# Minibinder substitutions against an AbiEi antitoxin domain protein

The target is the AbiEi antitoxin C-terminal domain-containing protein from Microbacterium.

Target sequence: MGWPFLYFAGERLSTAELSAARLDGDLVEVGEAYMPTDAVETRELRAGSMRPTLSAALALTRRSAAWVHGALAEPPVRHDVQRLSVRRIHSVVDTRLAYRDVALRREDVTMISGVAVTTPARTLGDLVRDQCGGADTAAAIAALLRWSPGLASAAAQVLADGPPLHHKRAAVAVLRACAQEDVTR

Starting binder: SEKEELKAEYAELKAEMDRDFAGLSEETKALIREIVSEFEENVDSESNEEIRQFINFLRSLKAILV

A model of the two together, with the target as the first chain:
Amino acid sequence: MGWPFLYFAGERLSTAELSAARLDGDLVEVGEAYMPTDAVETRELRAGSMRPTLSAALALTRRSAAWVHGALAEPPVRHDVQRLSVRRIHSVVDTRLAYRDVALRREDVTMISGVAVTTPARTLGDLVRDQCGGADTAAAIAALLRWSPGLASAAAQVLADGPPLHHKRAAVAVLRACAQEDVTR
Amino acid sequence: SEKEELKAEYAELKAEMDRDFAGLSEETKALIREIVSEFEENVDSESNEEIRQFINFLRSLKAILV
């Protein structure tokens, strides 16, 4: 079921018609869809825009989840996805997706517009783990921390209580430092 | 060698640490110093990957908190 303000190529309008409407200023792009220029871009619309691209076995993570929750203004070029099931997925062939073949626990996932998205706490935890592993995720981390005061403490707790993950110990230490700075402000 | 390069990179980061973290609370600076002290107690037994991971941890603190 789609949101009433979302237009996908080939449903009611062709790709050419959607592009023409965008150039005319009637539509703007959101995720993998279009919406009217005057529509409010809610987290529900953001998540819904991804539904045709995602199978039921995938969740949005990391920068994509941060975008859906509202912490980032723009989506990443390639959407970050991870599997929900314990079974490996052998056929994620969409080049618009950056797939990680590591299962997510159900308590780390929330459903928005029928799309699985990592919770804000797990999203922040994953981005900090990536940073500790050498990726450049500091801008997304800063955006999440500004977006939700207290999130660093929640993310530290979620990681500390959760299963083993790469760079977990380092990430918990970073998040506790962030939480300490929030308290002393 | 790679280990010598990693130790030199760490030494540069450590030398700048007091300046880099000067704006943080005393509680946070104490926490960071404790973590650094524990690493240094064990550095001679650490693998190259473990040293690289600790360097990345310090760079992450700087990127996020500073």

All structures and binding effects here are computed estimates that still need experimental confirmation.

## Trial 1: L31I+E46M

In the starting binder, Leu31 on helix 2 grazes target Ala177, while loop residue Glu46 has no stable target contact. Predicted binding for L31I+E46M shows a large loss relative to the start. Ile31 brushes target Gln180 instead, and Met46 makes no lasting contact. These small changes do not explain the loss.

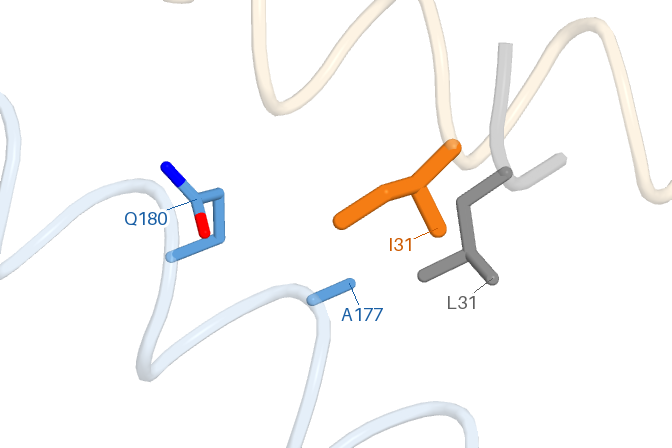
L31I near target Ala177 and Gln180, with the old side chain gray, the new one orange and target residues blue. Only one of the repeated predictions is pictured each time, with dashes for its possible hydrogen bonds; the text counts only contacts that most of the models share.

## Trial 2: N56H

Binder Asn56, on helix 3, lightly touches target Cys132, Gly133 and Gly134. The N56H variant is predicted to bind less tightly than the start. His56 rests on Cys132 and hydrogen-bonds to the backbone of Cys132 and Gly134, so accommodating the ring may cost more than these bonds return.

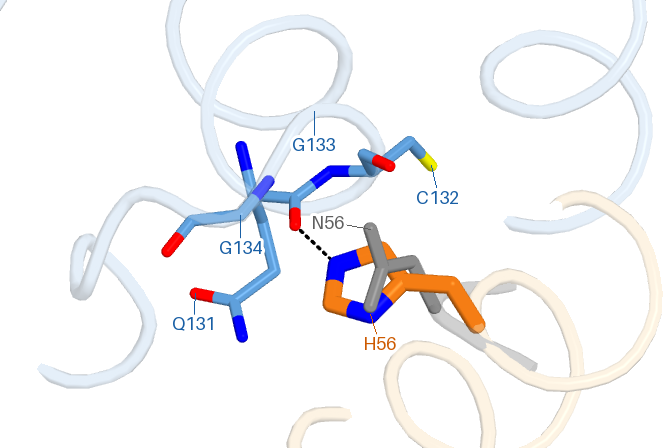
N56H beside target Cys132, Gly133 and Gly134.

## Trial 3: I64K+L65H

On binder helix 3, Ile64 packs against target Ile141, and Leu65 against target Ala177 and Cys178. The computed consequence of I64K+L65H is greatly weakened binding. The variant cannot be placed reliably on the target, plausibly because charged or polar side chains suit this hydrophobic patch poorly.

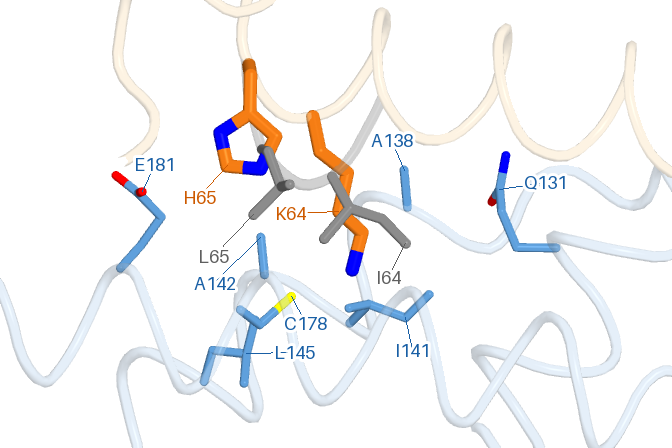
I64K+L65H overlaid on the earlier pose, near target Ile141, Leu145 and Cys178.

## Trial 4: I35E

Binder Ile35, on helix 2, just reaches target Ala173. Under I35E, predicted affinity rises, making this the best design so far. Glu35 forms a salt bridge with target Arg169, which probably contributes more than the marginal hydrophobic contact did.

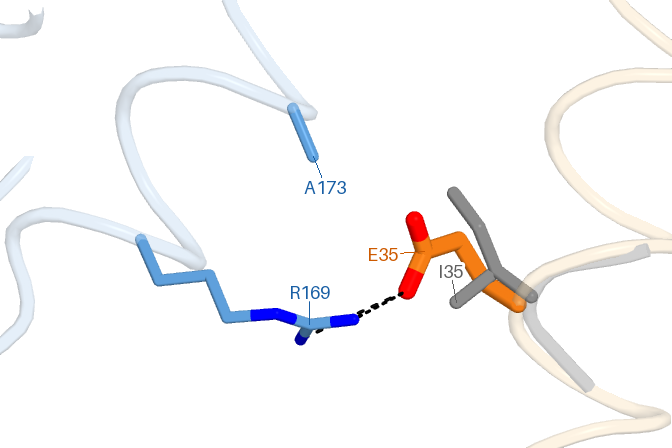
I35E with target Arg169 and Ala173.

## Trial 5: L24F+E35I

Binder loop residue Leu24 lies against target Glu181, and binder Glu35 pairs with target Arg169. For L24F+E35I, modelled binding shows a large loss against the best design so far. Phe24 keeps the Glu181 contact, but Ile35 gives up the salt bridge. That reversal likely contributes, and the bulkier Phe24 may too.

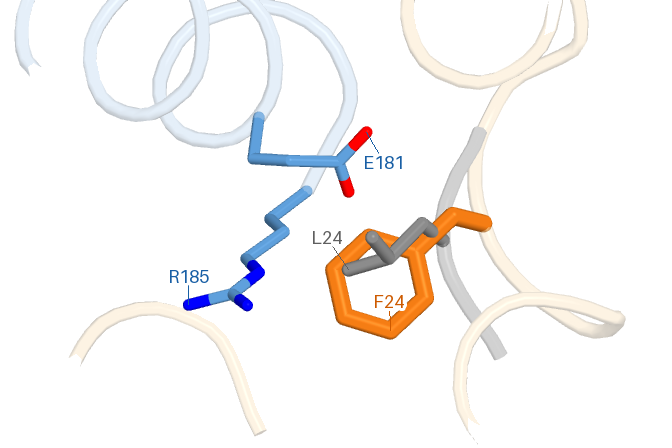
L24F near target Glu181 and Arg185.

## Trial 6: E27V+T28S

On binder helix 2, Glu27 rests on target Gln180, while Thr28 packs against target Ala177 and Glu181 and hydrogen-bonds to the latter. E27V+T28S is predicted to bind far less tightly than the best design so far. Val27 still meets Gln180, and Ser28 keeps the hydrogen bond but loses the packing. That loss, or valine's poor fit to helices, could be responsible.

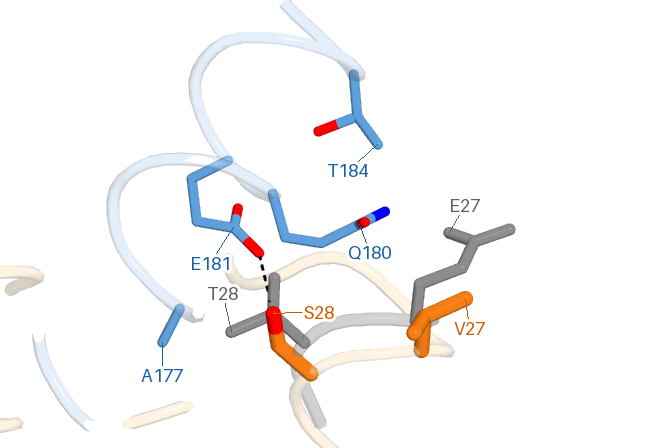
E27V+T28S with target Ala177, Gln180 and Glu181.

## Trial 7: E27G

Binder Glu27, which leans on target Gln180, now changes alone. The predicted consequence of E27G is weakened binding. Gly27 hardly reaches Gln180, and the reduced contact or glycine's flexibility within a helix may account for the decline.

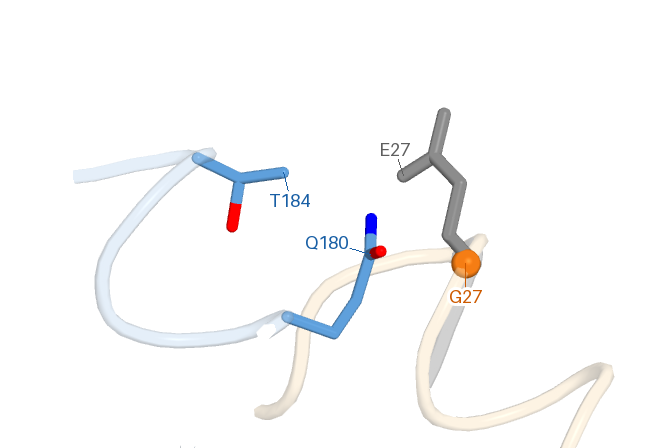
E27G near target Gln180 and Thr184.

## Trial 8: E27R+L31I+L65V

Binder Glu27 contacts target Gln180, binder Leu31 now has no stable partner, and binder Leu65 covers target Ala177 and Cys178. Under E27R+L31I+L65V, computed affinity falls. Arg27 hydrogen-bonds to Gln180, Ile31 stays unengaged and Val65 retains only Ala177. Elsewhere, binder Ile64 gains packing and Thr28 loses some. The shorter Val65 may matter, but its effect is not isolated.

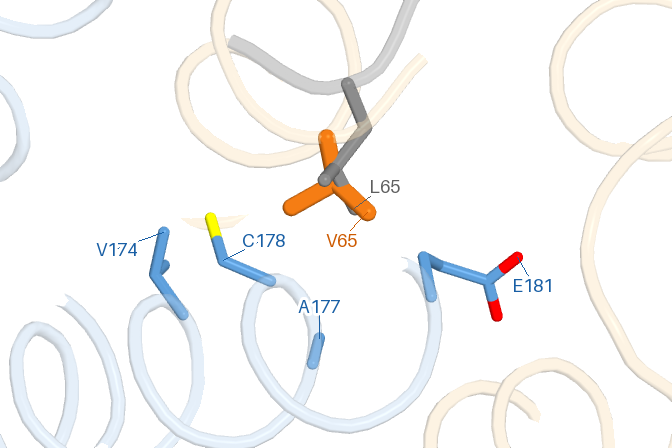
L65V beside target Ala177 and Cys178.

## Trial 9: A63G

Binder Ala63, on helix 3, skims target Gln131 and Ala138. Predicted binding for A63G shows a large loss against the best design so far. Gly63 keeps only a faint contact with Ala138. So small a contact change suggests another cause, perhaps destabilization of the helix by glycine.

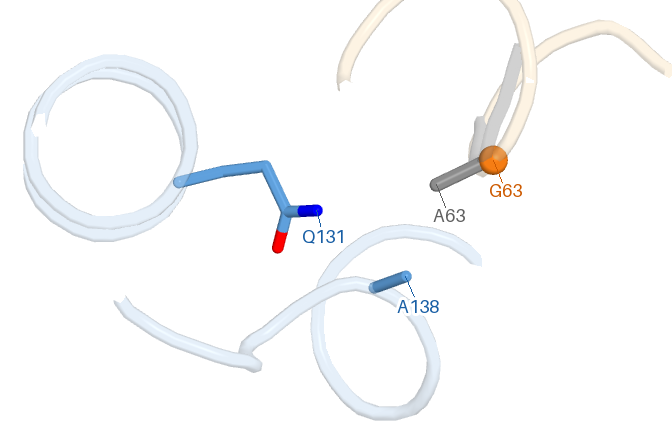
A63G with target Gln131 and Ala138.

## Trial 10: E27D+E35D+I64K

Binder Glu27, Glu35 and Ile64 engage target Gln180, Arg169 and Ile141, respectively. E27D+E35D+I64K is expected to bind far less tightly than the best design so far. No dependable bound arrangement emerges. Lys64, shared with trial 3, is a likely cause, although the shorter aspartates may also hurt.

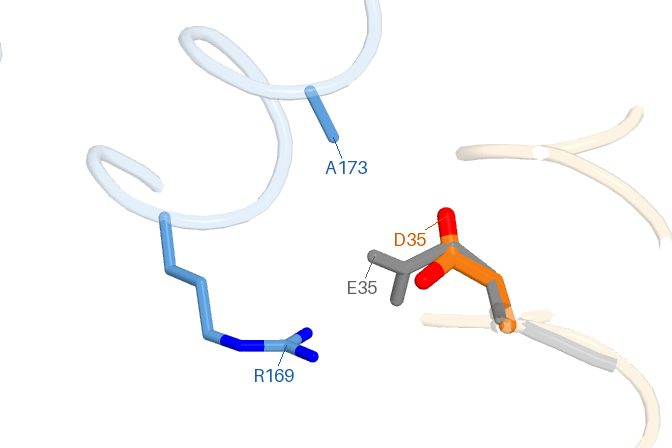
E35D overlaid on the earlier pose, near target Arg169 and Ala173.

## Trial 11: E27G+T28A+S60T

Binder Glu27 touches target Gln180, and binder Thr28 meets target Ala177 and Glu181. On binder helix 3, Ser60 lies against target Cys132 and hydrogen-bonds to its backbone and that of Gln131. The modelled consequence of E27G+T28A+S60T is strengthened binding, and all three substitutions are carried forward.

Thr60 keeps the Gln131 bond and packs against target Gln131, Cys132 and Val174. Ala28 retains its packing without the hydrogen bond to Glu181, Gly27 only grazes Gln180, and binder Leu31 gains target Arg176. Since E27G alone is unfavorable, the benefit probably comes from Thr60's added methyl group, the helix-favoring Ala28, or both.

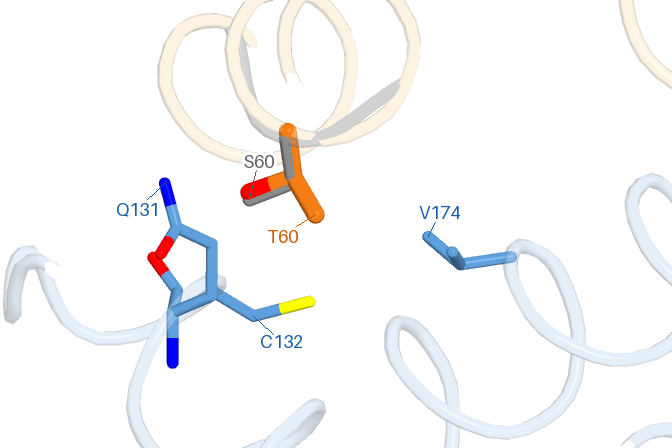
S60T with target Gln131, Cys132 and Val174.

## Trial 12: M17A

Binder Met17, on helix 1, makes no consistent target contact. Under M17A, predicted affinity is essentially unchanged, and Met17 stays. Ala17 is equally unengaged, suggesting that this position matters little to the interface.

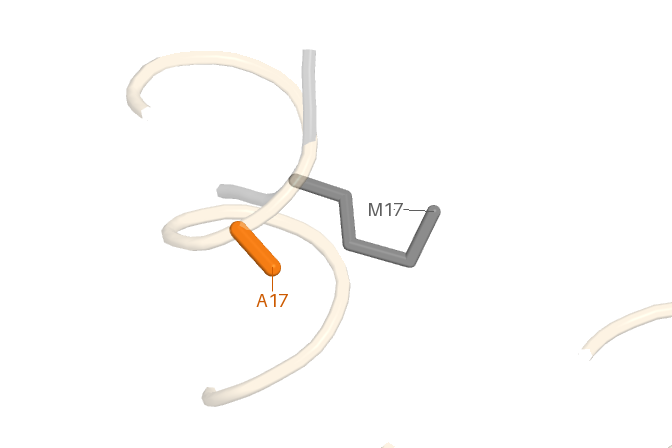
M17A, with no target residue close enough to draw.

## Trial 13: L31I+Q53N

Binder Leu31 sits against target Arg176, and Gln53 on binder helix 3 against target His167. For L31I+Q53N, computed binding shows a gain, giving a new best design so far. Ile31 spans target Ala173 and Arg176, Asn53 lightly touches target Cys132 and His167, and binder Asn56 settles onto Cys132. Earlier variants containing L31I lose ground, so the gain may depend on Asn53 or on the surroundings established in trial 11.

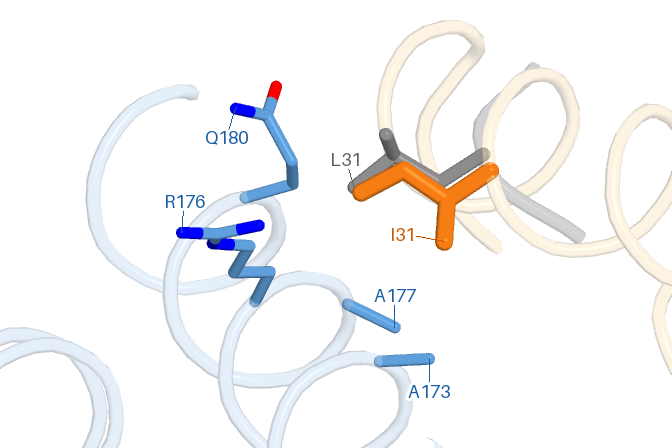
L31I beside target Ala173 and Arg176.

## Trial 14: L24Y+T60L

Binder Leu24 contacts target Glu181, while binder Thr60 nestles among target Gln131, Cys132 and Val174. L24Y+T60L is predicted to bind far less tightly than the best design so far. Tyr24 scarcely meets Glu181. Leu60 reaches target Ile141 but loses Cys132 and the hydrogen bond to the Gln131 backbone. Either substitution could be costly.

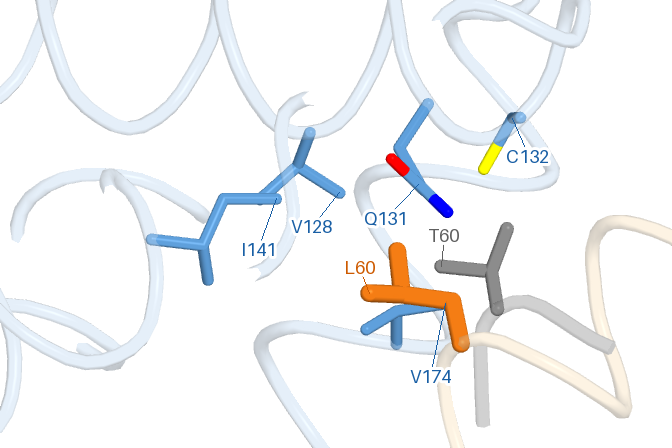
T60L among target Gln131, Cys132, Ile141 and Val174.

## Trial 15: S25H+E38Y+T60L

Binder loop residue Ser25 touches target Thr184 and hydrogen-bonds to target Glu181 through both backbone and side chain. Glu38, on binder helix 2, forms a salt bridge with target Arg169, and binder Thr60 bonds to target Gln131. The predicted consequence of S25H+E38Y+T60L is greatly weakened binding. His25 and Leu60 lose the side-chain hydrogen bonds, and Tyr38 loses the salt bridge. Leucine's wider hydrophobic contact apparently cannot compensate.

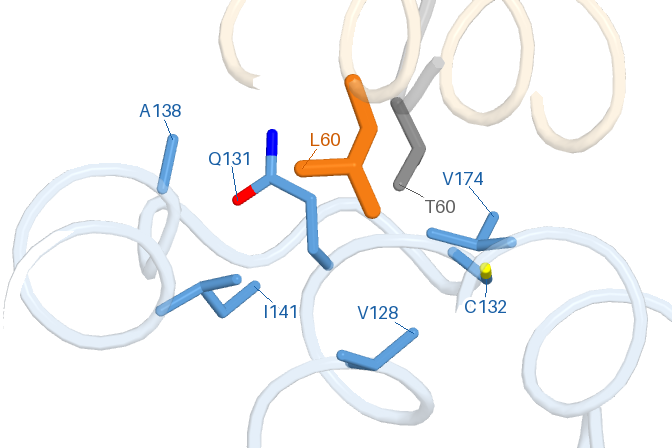
T60L with target Gln131, Ala138, Ile141 and Val174.

## Trial 16: A28T+N53Q

Binder Ala28 rests on target Ala177, and binder Asn53 brushes target Cys132 and His167. Under A28T+N53Q, modelled affinity drops sharply. Thr28 regains its hydrogen bond to target Glu181 and Gln53 its packing against His167, so the contacts do not explain the drop. At least one of the smaller residues seems to suit this design better.

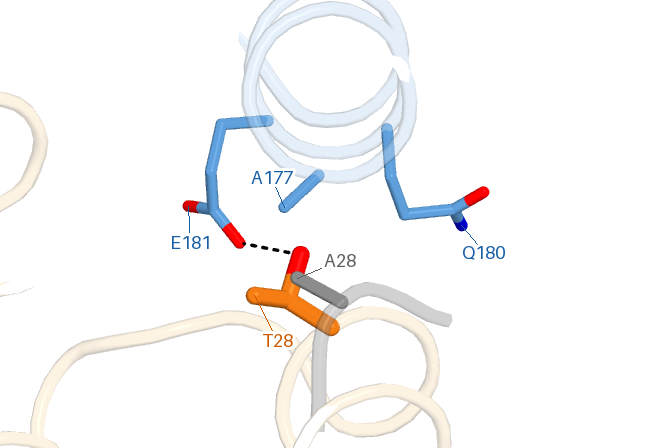
A28T near target Ala177, Gln180 and Glu181.

## Trial 17: G27E+E35A

Binder Gly27 grazes target Gln180, while binder Glu35 pairs with target Arg169 and touches Ala173. Predicted binding for G27E+E35A is about level with the best design so far, and neither substitution is kept. Glu27 restores the Gln180 packing, while Ala35 loses contact. The effects may cancel, or binder Glu38 may satisfy Arg169 alone.

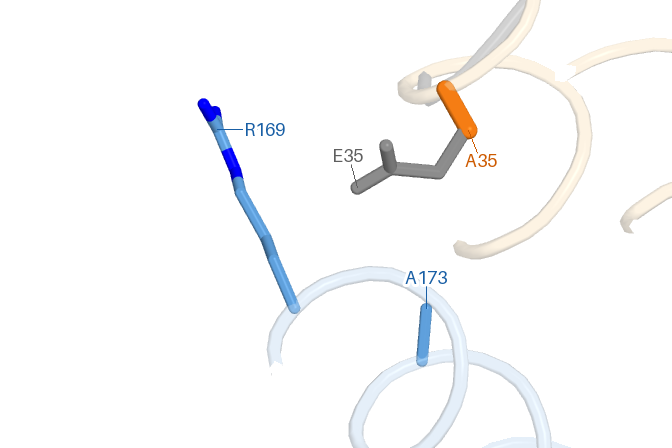
E35A with target Arg169 and Ala173.

## Trial 18: S25E

Binder Ser25 hydrogen-bonds to target Glu181 and lies against Thr184. The S25E variant is predicted to bind about as tightly as the best design so far, and Ser25 stays. Glu25 keeps the backbone bond to Glu181 and moves the side-chain bond to Thr184, apparently an even exchange.

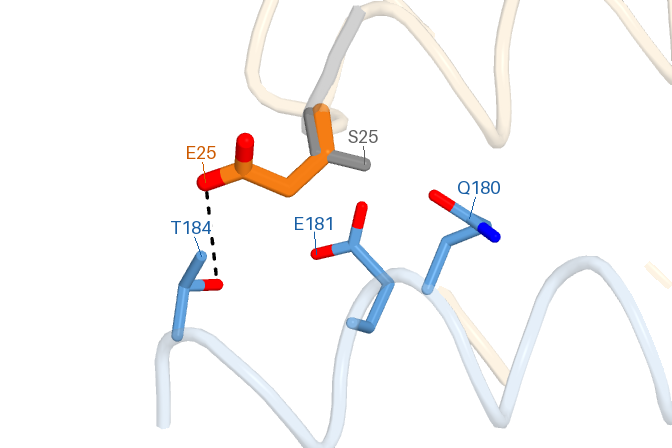
S25E beside target Glu181 and Thr184.

## What the predictions favor

The overall best design comes from trial 13. It carries E27G+T28A+L31I+I35E+Q53N+S60T and is predicted to bind far better than the start, with a confidently modelled interface.

Final binder: SEKEELKAEYAELKAEMDRDFAGLSEGAKAIIREEVSEFEENVDSESNEEIRNFINFLRTLKAILV

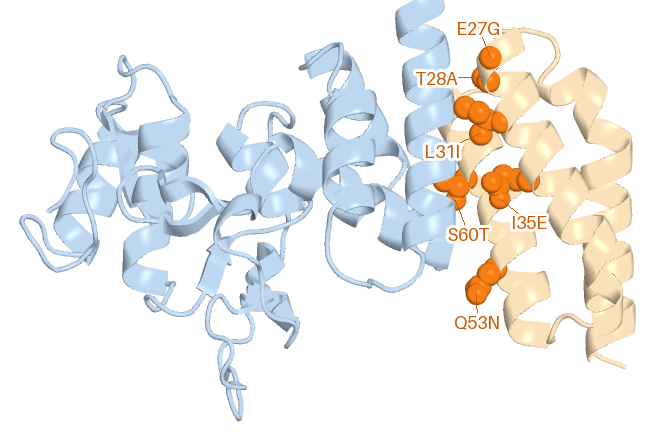
The final complex, with the target pale blue, the binder pale orange and side chains that differ from the start as orange spheres.

On binder helix 3, the predictions favor a hydrophobic face: Phe57 and Leu61 around target Val174, Ile64 on target Ile141, and Leu65 on target Ala177 and Cys178. Binder position 60 suits a small hydroxyl residue that bonds to the target Gln131 backbone.

On binder helix 2, they favor glutamate near target Arg169, supplied by positions 35 and 38, and aliphatic packing from position 31. The compact binder residues Ala28 and Asn53 are favored as a pair. In the binder loop, Leu24 and the backbone at position 25 hold target Glu181.

The predictions argue against glycine at binder position 63 and histidine at 56, and Gly27 is retained without evidence that it helps. Lysine at 64, leucine at 60 and aromatic residues at 24 also look unfavorable, though they appear only alongside other substitutions.